User: My target is a bacterial Mtc1 family protein, possibly one domain of it: MAWTWRFEKSDGTETEPALQPEEFPTQGDAESWIGEYWKELLEGGAAQVTLFEDSTKIYGPMSLQADGA

The starting binder is a nanobody: QVQLVESGGGLVQAGDSLRVSCAGSGFTFPGKGMGWFRQAPGKEREFVASIDFIEQTNYADSVRGRFTISRDNAESMMYLQMNSLKPEDTAVYYCAAQTYYSDDYDSPSSYDYWGQGTQVTVSS

Backbone model:
């Protein structure tokens, strides 16, 4: 099983991220990676992310714009 | 060996401010949704505030505008700043963490790890 992120502009079109992740062996690893790097990803032009396990969408799109606190 | 340890509780007067803290260990802190819950004697544990892995926050209506949740991933800490405290805020405050992201941020069942709690008492 490979856990991957799809990186998107705010309109949902795929974009190349400023940081290119590897495939992750677990959901927890994938989520920890976003938790570590989401600010750099946002500054680099990715506005939202969608999580996949292999070809199955698990959740998303999730906005990296952390407003609404 | 996941541990969450609350601190900073105490006795304060109505209108005072207090900051409670949650130290996390035994897990990778970035990527975990975290929350604060509270329980007064004879009542069910109720949601107070949550913060997800990209620092999006949610608050119970009873605390919105008075409480602020924050996190420091480098120190593995979560905080709850409580301003304008009222006697009805008196409770044991628990920090909690999710194993995986869940948008059920206000449900105790969506959190897998819990601390022992810290008492906050607000006298009138």
């Amino acid at each position: 099983m490979a856990w991957t992120w799809r990186f998107e502009k705010s309109d949902g079109t795929e974009t190349e991220p400023a940081l290119q992740p590897e495939e992750f062996p677990t959901q927890g690893d994938a989520e920890s990676w976003i938790g570590e790097y989401w600010k750099e990803l946002l500054e680099g032009g990715a506005a939202q992310v969608t999580l996949f396990e292999d070809s199955t969408k698990i959740y998303g799109p999730m906005s990296l714009q952390a407003d609404g606190a | 060996q996941v541990q969450l340890v609350e601190s900073g509780g105490g006795l304060v007067q109505a209108g005072d401010s207090l900051r409670v803290s949650c130290a996390g260990s035994g897990f990778t802190f970035p990527g975990k949704g975290m929350g604060w819950f509270r329980q007064a004697p004879g009542k069910e544990r109720e949601f107070v505030a949550s913060i997800d892995f990209i620092e999006q926050t949610n608050y119970a209506d009873s605390v919105r505008g008075r409480f602020t949740i924050s996190r420091d991933n480098a120190e593995s800490m979560m905080y709850l700043q409580m301003n304008s405290l009222k006697p009805e805020d008196t409770a044991v405050y628990y920090c909690a963490a999710q194993t995986y992201y869940s948008d059920d941020y206000d449900s105790p069942s969506s959190y897998d790890y819990w601390g022992q709690g810290t008492q906050v008492t607000v006298s009138s």

How does it sit on the target?

Reply: Every structure and outcome here is computed, and none is measured. Numbering runs sequentially along each chain, not by an antibody scheme.

In CDR1, Thr28 and Pro30 rest on a target helix at Ser32 and Gly35, with a backbone hydrogen bond linking Pro30 to Ser32. In CDR2, Phe53 covers target Ile34, Gly35 and Met62, Ile54 meets target Trp38 and Leu64, and Glu55 leans on that tryptophan. In CDR3, Tyr100 lies against target Gln27 and Gly28, while Tyr101 touches target Tyr59 and Met62 and makes a backbone hydrogen bond with Glu31.

User: How would the binder mutation Gln56→His change the interaction?

Reply: It is predicted to strengthen it. Glutamine only grazes target Ser63 and Gln65, whereas histidine hydrogen-bonds to the Gln65 backbone. Anchoring that loop may outweigh the loss of binder Pro30's hydrogen bond. This candidate becomes the template, the base for further mutations.

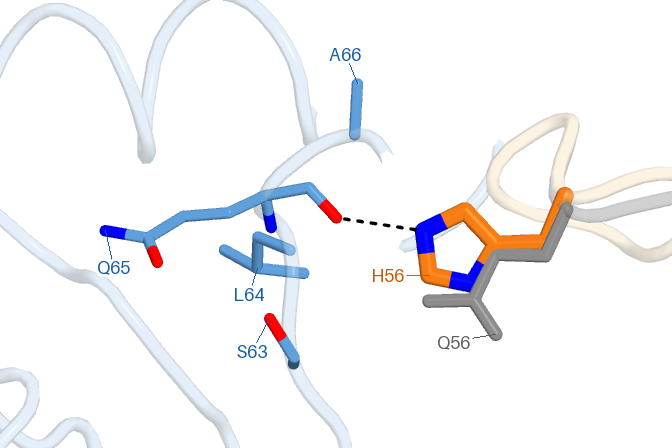
Gln56→His near target Ser63 and Gln65, with the old side chain gray, the new one orange and target residues blue. Throughout, dashed lines are the polar contacts of just the one model drawn; a bond that most other predictions lack is treated as absent in the text.

User: Briefly: Thr28→His/Tyr100→Asn/Tyr101→Arg and binding?

Reply: Predicted to impair it, so the template stays. His28 sits more snugly on target Ser32, and Arg101 keeps the tyrosine's contacts, but the small Asn100 loses target Gly28. That may be the cost, though this candidate cannot separate the mutations.

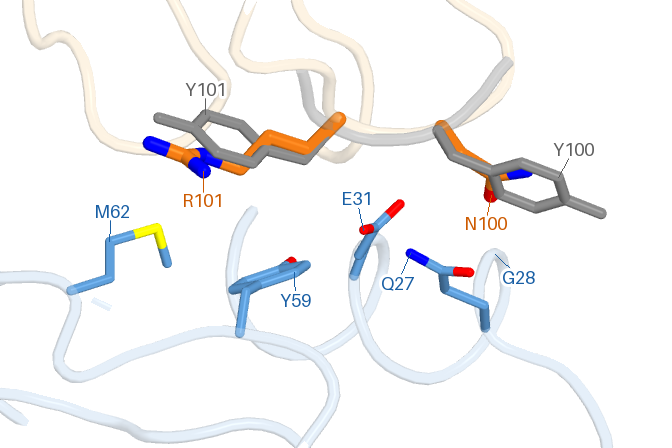
Tyr100→Asn/Tyr101→Arg beside target Gln27, Gly28, Glu31, Tyr59 and Met62.

User: Hypothetically, would Pro30→Ser make binding worse or better?

Reply: Neither, by prediction. Serine keeps proline's contact with target Gly35 and adds a hydrogen bond to the Ser32 backbone, which may merely replace bonds to water. The template keeps proline.

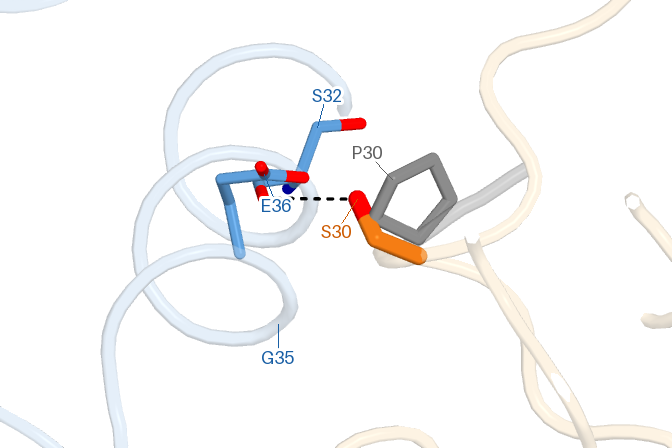
Pro30→Ser beside target Ser32, Gly35 and Glu36.

User: Assume Tyr100→Asn is introduced alone. Is binding predicted to drop?

Reply: Yes, it is predicted to drop. Instead of a ring lying on target Gln27 and Gly28, asparagine hydrogen-bonds to Gln27 and touches Tyr59. Contacts shift elsewhere: gains include a salt bridge from binder Lys32 to target Glu31, but binder Pro30, Ile54 and Glu55 each lose packing. The ring may steady the whole pose, and it stays.

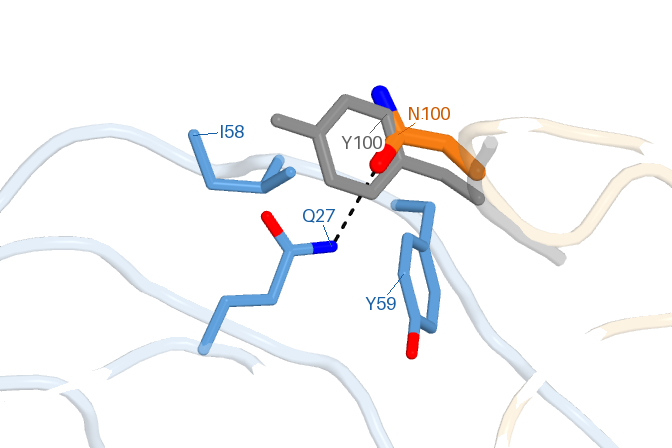
Tyr100→Asn near target Gln27 and Tyr59, with the old binder laid onto the new pose.

User: How would His56→Arg change the interaction?

Reply: It is expected to weaken it. Arginine rests against target Met62 and gives up the hydrogen bond to the Gln65 backbone, which suggests the compact histidine suits that loop better. The template is unchanged.

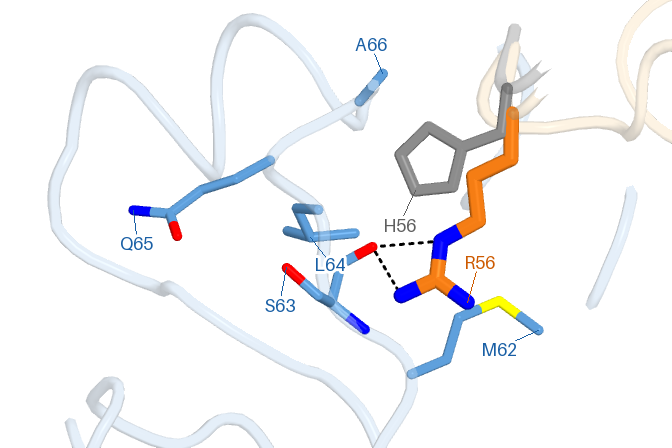
His56→Arg beside the target stretch from Met62 to Ala66.

User: Briefly: Phe53→Arg/Ile54→Phe/Asp103→Glu and binding?

Reply: Predicted to impair it severely, so the candidate is dropped. No reliable pose emerges, leaving the new contacts unknown. In the template, binder Asp103 has no steady contact, while Phe53 and Ile54 cover a largely nonpolar target patch including Ile34, Trp38 and Met62. A charged arginine there is a plausible but unproven cause.

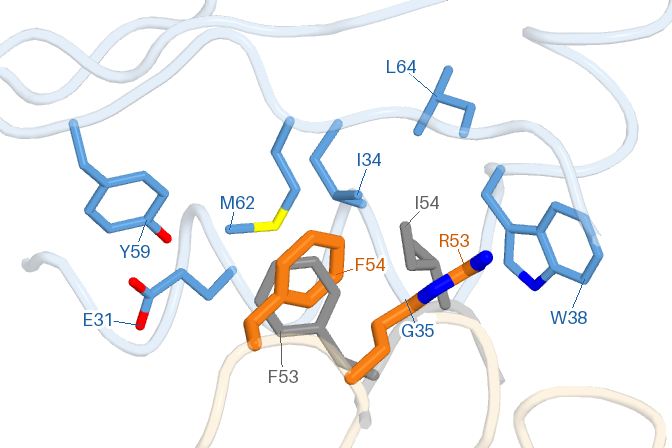
Phe53→Arg/Ile54→Phe among target Ile34, Trp38, Met62 and Leu64.

User: Would Asp52→Glu/Phe53→Asn/Ile54→Leu make binding worse or better?

Reply: Far worse, by prediction, and the template stands. This nanobody cannot be placed with confidence either. Binder Asp52 only brushes target Met62 in the template, so suspicion falls more on the polar Asn53 or the reshaped side chain at 54, although no mutation is isolated.

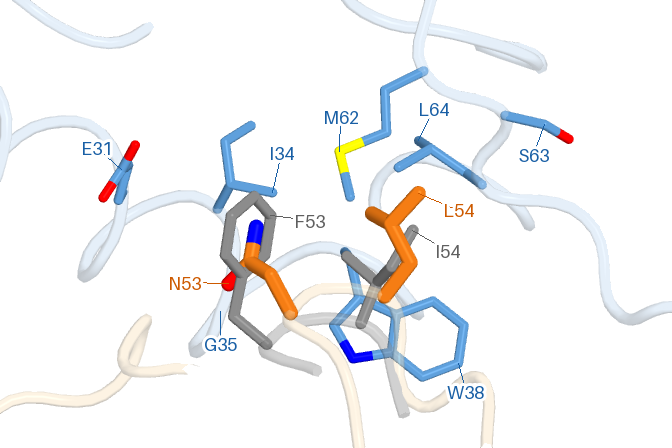
Phe53→Asn/Ile54→Leu laid onto the earlier design's pose, near target Ile34, Trp38 and Met62.

User: Assume Thr28→His/Ile54→Phe/Tyr101→Arg is introduced. Is binding predicted to drop?

Reply: No, it is predicted to rise, and this becomes the template. Phe54 keeps isoleucine's contacts with target Trp38, Met62 and Leu64 and also reaches Ile34 and Val49, apparently filling a hydrophobic pocket. His28 settles on target Ser32 and hydrogen-bonds to Glu36, while Arg101 preserves the tyrosine's contacts.

Binder Glu55 gains a salt bridge with target Lys39, and binder Phe53 trades contact with target Gly35 and Met62 for a backbone hydrogen bond with Trp38. The credit belongs to the combination.

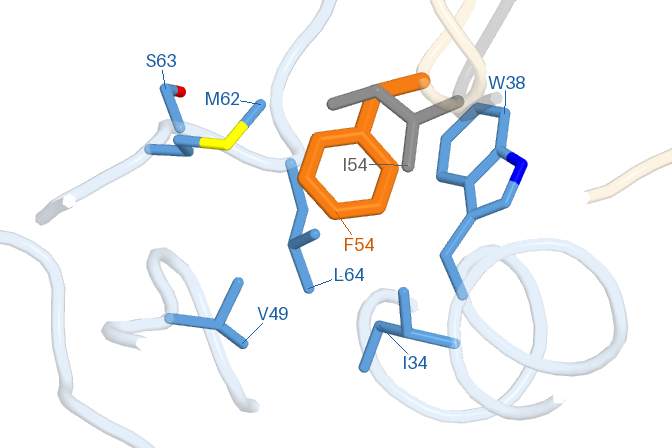
Ile54→Phe among target Ile34, Trp38, Val49, Met62 and Leu64.

User: How would Phe54→Met change the interaction?

Reply: It is predicted to weaken it greatly. Methionine touches the same target residues, while binder His28 loses its bond to target Glu36 and binder Phe53 regains target Met62. These changes hardly explain so large a drop; perhaps a rigid ring fills the pocket better than a flexible chain. Phe54 stays.

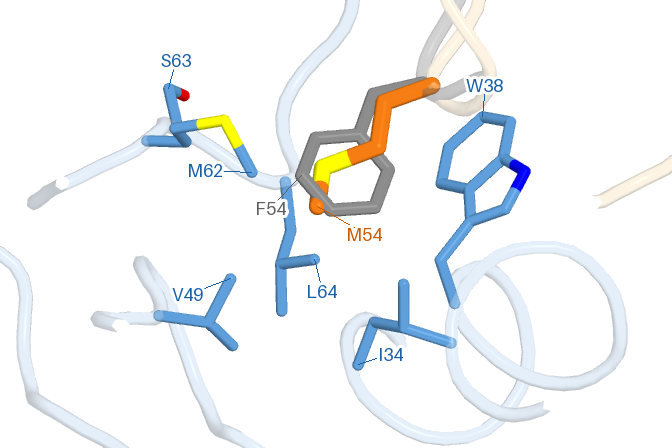
Phe54→Met among target Ile34, Trp38, Val49, Met62 and Leu64.

User: Briefly: Gly31→Leu/Tyr100→Trp/Arg101→His and binding?

Reply: Predicted to impair it badly, so none carries forward. There is no trustworthy pose to inspect. In the template, binder Gly31 skims the target helix and Tyr100 lies against it, so bulkier residues might crowd it. Replacing Arg101 could also disturb contacts with target Tyr59 and Met62.

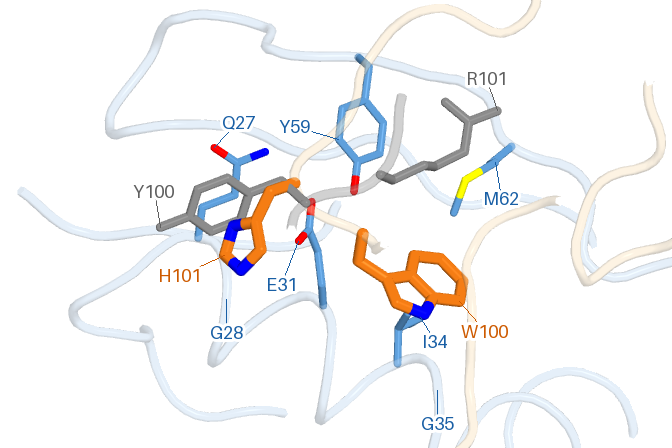
Tyr100→Trp/Arg101→His near target Gln27, Gly28, Glu31, Tyr59 and Met62.

User: Hypothetically, would Phe53→Ile make binding worse or better?

Reply: Better, by prediction, and it joins the template. Isoleucine keeps the packing against target Glu31 and Ile34 and the backbone bond with Trp38, while a backbone hydrogen bond between binder Thr57 and target Asp67 disappears. The contacts don't explain the gain, but a nonpolar side chain evidently needs no ring here.

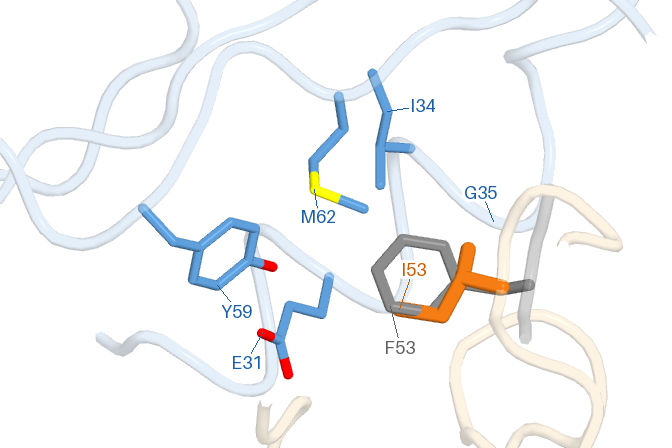
Phe53→Ile beside target Glu31, Ile34 and Gly35.

User: Suppose Pro30→Ala is introduced. Is binding predicted to drop?

Reply: No, it is predicted to stay level. Alanine rests on target Gly35 as proline does, though binder Ile53 loses touch with target Glu31. A small side chain seems sufficient, and the template remains as it is.

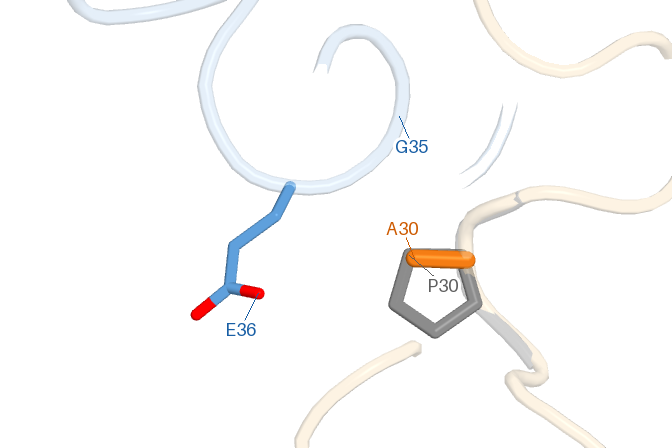
Pro30→Ala beside target Gly35 and Glu36.

User: How would Glu55→Tyr change the interaction?

Reply: It is expected to weaken it sharply. Tyrosine still leans on target Trp38 but, being neutral, cannot keep the salt bridge with Lys39. Binder His28 and Ile53 lose their hydrogen bonds too, so the charge pair may hold the wider interface in register. Glu55 stays.

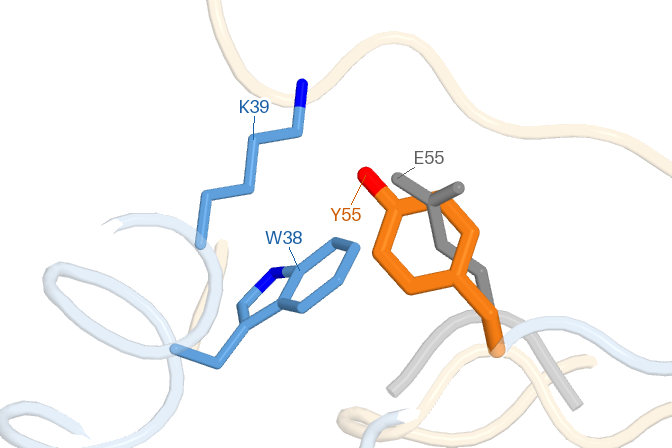
Glu55→Tyr beside target Trp38 and Lys39.

User: Briefly: Pro30→Ala/Gly31→Ser/Arg101→Val and binding?

Reply: Predicted to impair it, so the template holds. Ala30 eases away from target Gly35, Ser31 presses on target Ser32, and Val101 keeps arginine's contacts while adding packing against target Glu31. Binder Ile53 and Tyr100 lose target Glu31 and Gly28, respectively, suggesting a poorer seat on the helix.

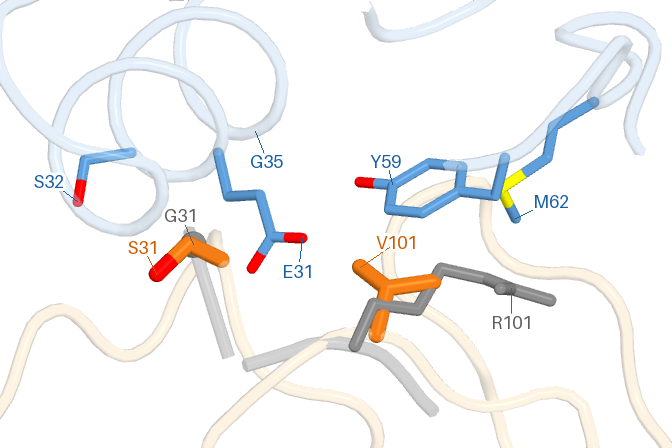
Gly31→Ser/Arg101→Val near target Glu31, Ser32, Tyr59 and Met62.

User: Would Thr99→Lys make binding worse or better?

Reply: Better in the prediction, making this the template. Both side chains only graze target Glu31. Binder Thr57 regains its backbone bond with target Asp67, while binder Ile53 loses target Glu31. Longer-range attraction between lysine and that glutamate could help, but direct contacts don't account for the gain.

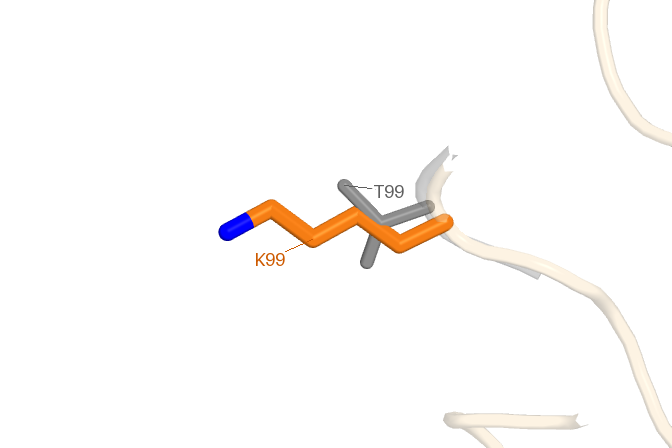
Thr99→Lys, with no target residue close enough to be drawn.

User: Assume Pro30→Ala/Gly31→Ser/His56→Ser is introduced. Is binding predicted to drop?

Reply: Yes, it is predicted to drop steeply, and no dependable pose remains. The template's His56 hydrogen-bonds to the backbone of target Ser63 and Gln65 and nestles against Ser63 and Asp67. Serine may be too short for that, although the CDR1 mutations could contribute. The template is kept.

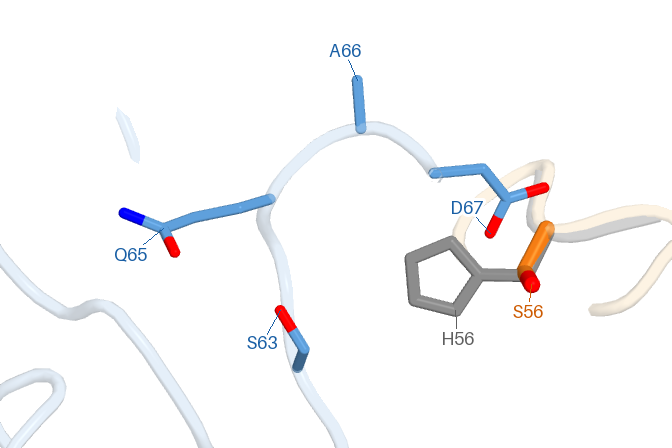
His56→Ser laid onto the earlier design's pose, near target Ser63, Gln65 and Asp67.

User: Which design is best overall?

Reply: The one carrying Thr28→His/Phe53→Ile/Ile54→Phe/Gln56→His/Thr99→Lys/Tyr101→Arg. It is predicted to bind far better than the start, with a confidently modelled interface.

Its sequence is: QVQLVESGGGLVQAGDSLRVSCAGSGFHFPGKGMGWFRQAPGKEREFVASIDIFEHTNYADSVRGRFTISRDNAESMMYLQMNSLKPEDTAVYYCAAQKYRSDDYDSPSSYDYWGQGTQVTVSS

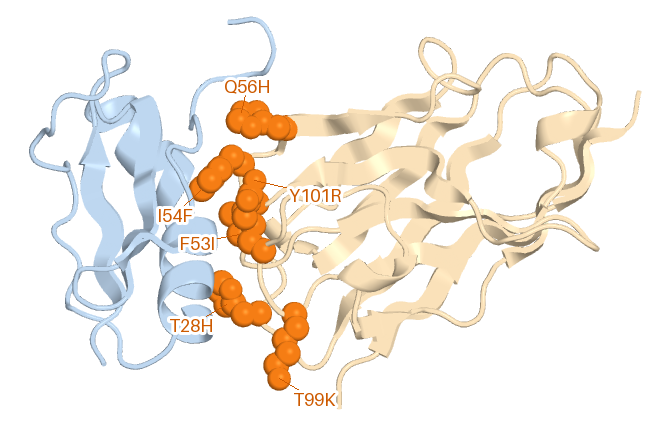
The whole final complex, with the target pale blue, the binder pale orange and side chains that differ from the start as orange spheres.

User: What does this target want from a binder?

Reply: The predictions favor an interface centred on CDR2: nonpolar isoleucine at 53, phenylalanine at 54 in the pocket around target Trp38 and Val49, glutamate at 55 facing target Lys39, and histidine at 56 bonding to the target's loop backbone.

Around that core, they favor binder Tyr100 against target Gln27 and Gly28, and lysine at 99. Binder His28 and Arg101 belong to a favored combination, but their separate value is unknown. Position 30 accepts proline, serine or alanine.

They disfavor methionine at 54, tyrosine in place of the acid at 55, arginine at 56 and asparagine at 100. Polar residues at 53 and anything larger than glycine at binder position 31 also look risky, though that evidence comes only from combined mutations.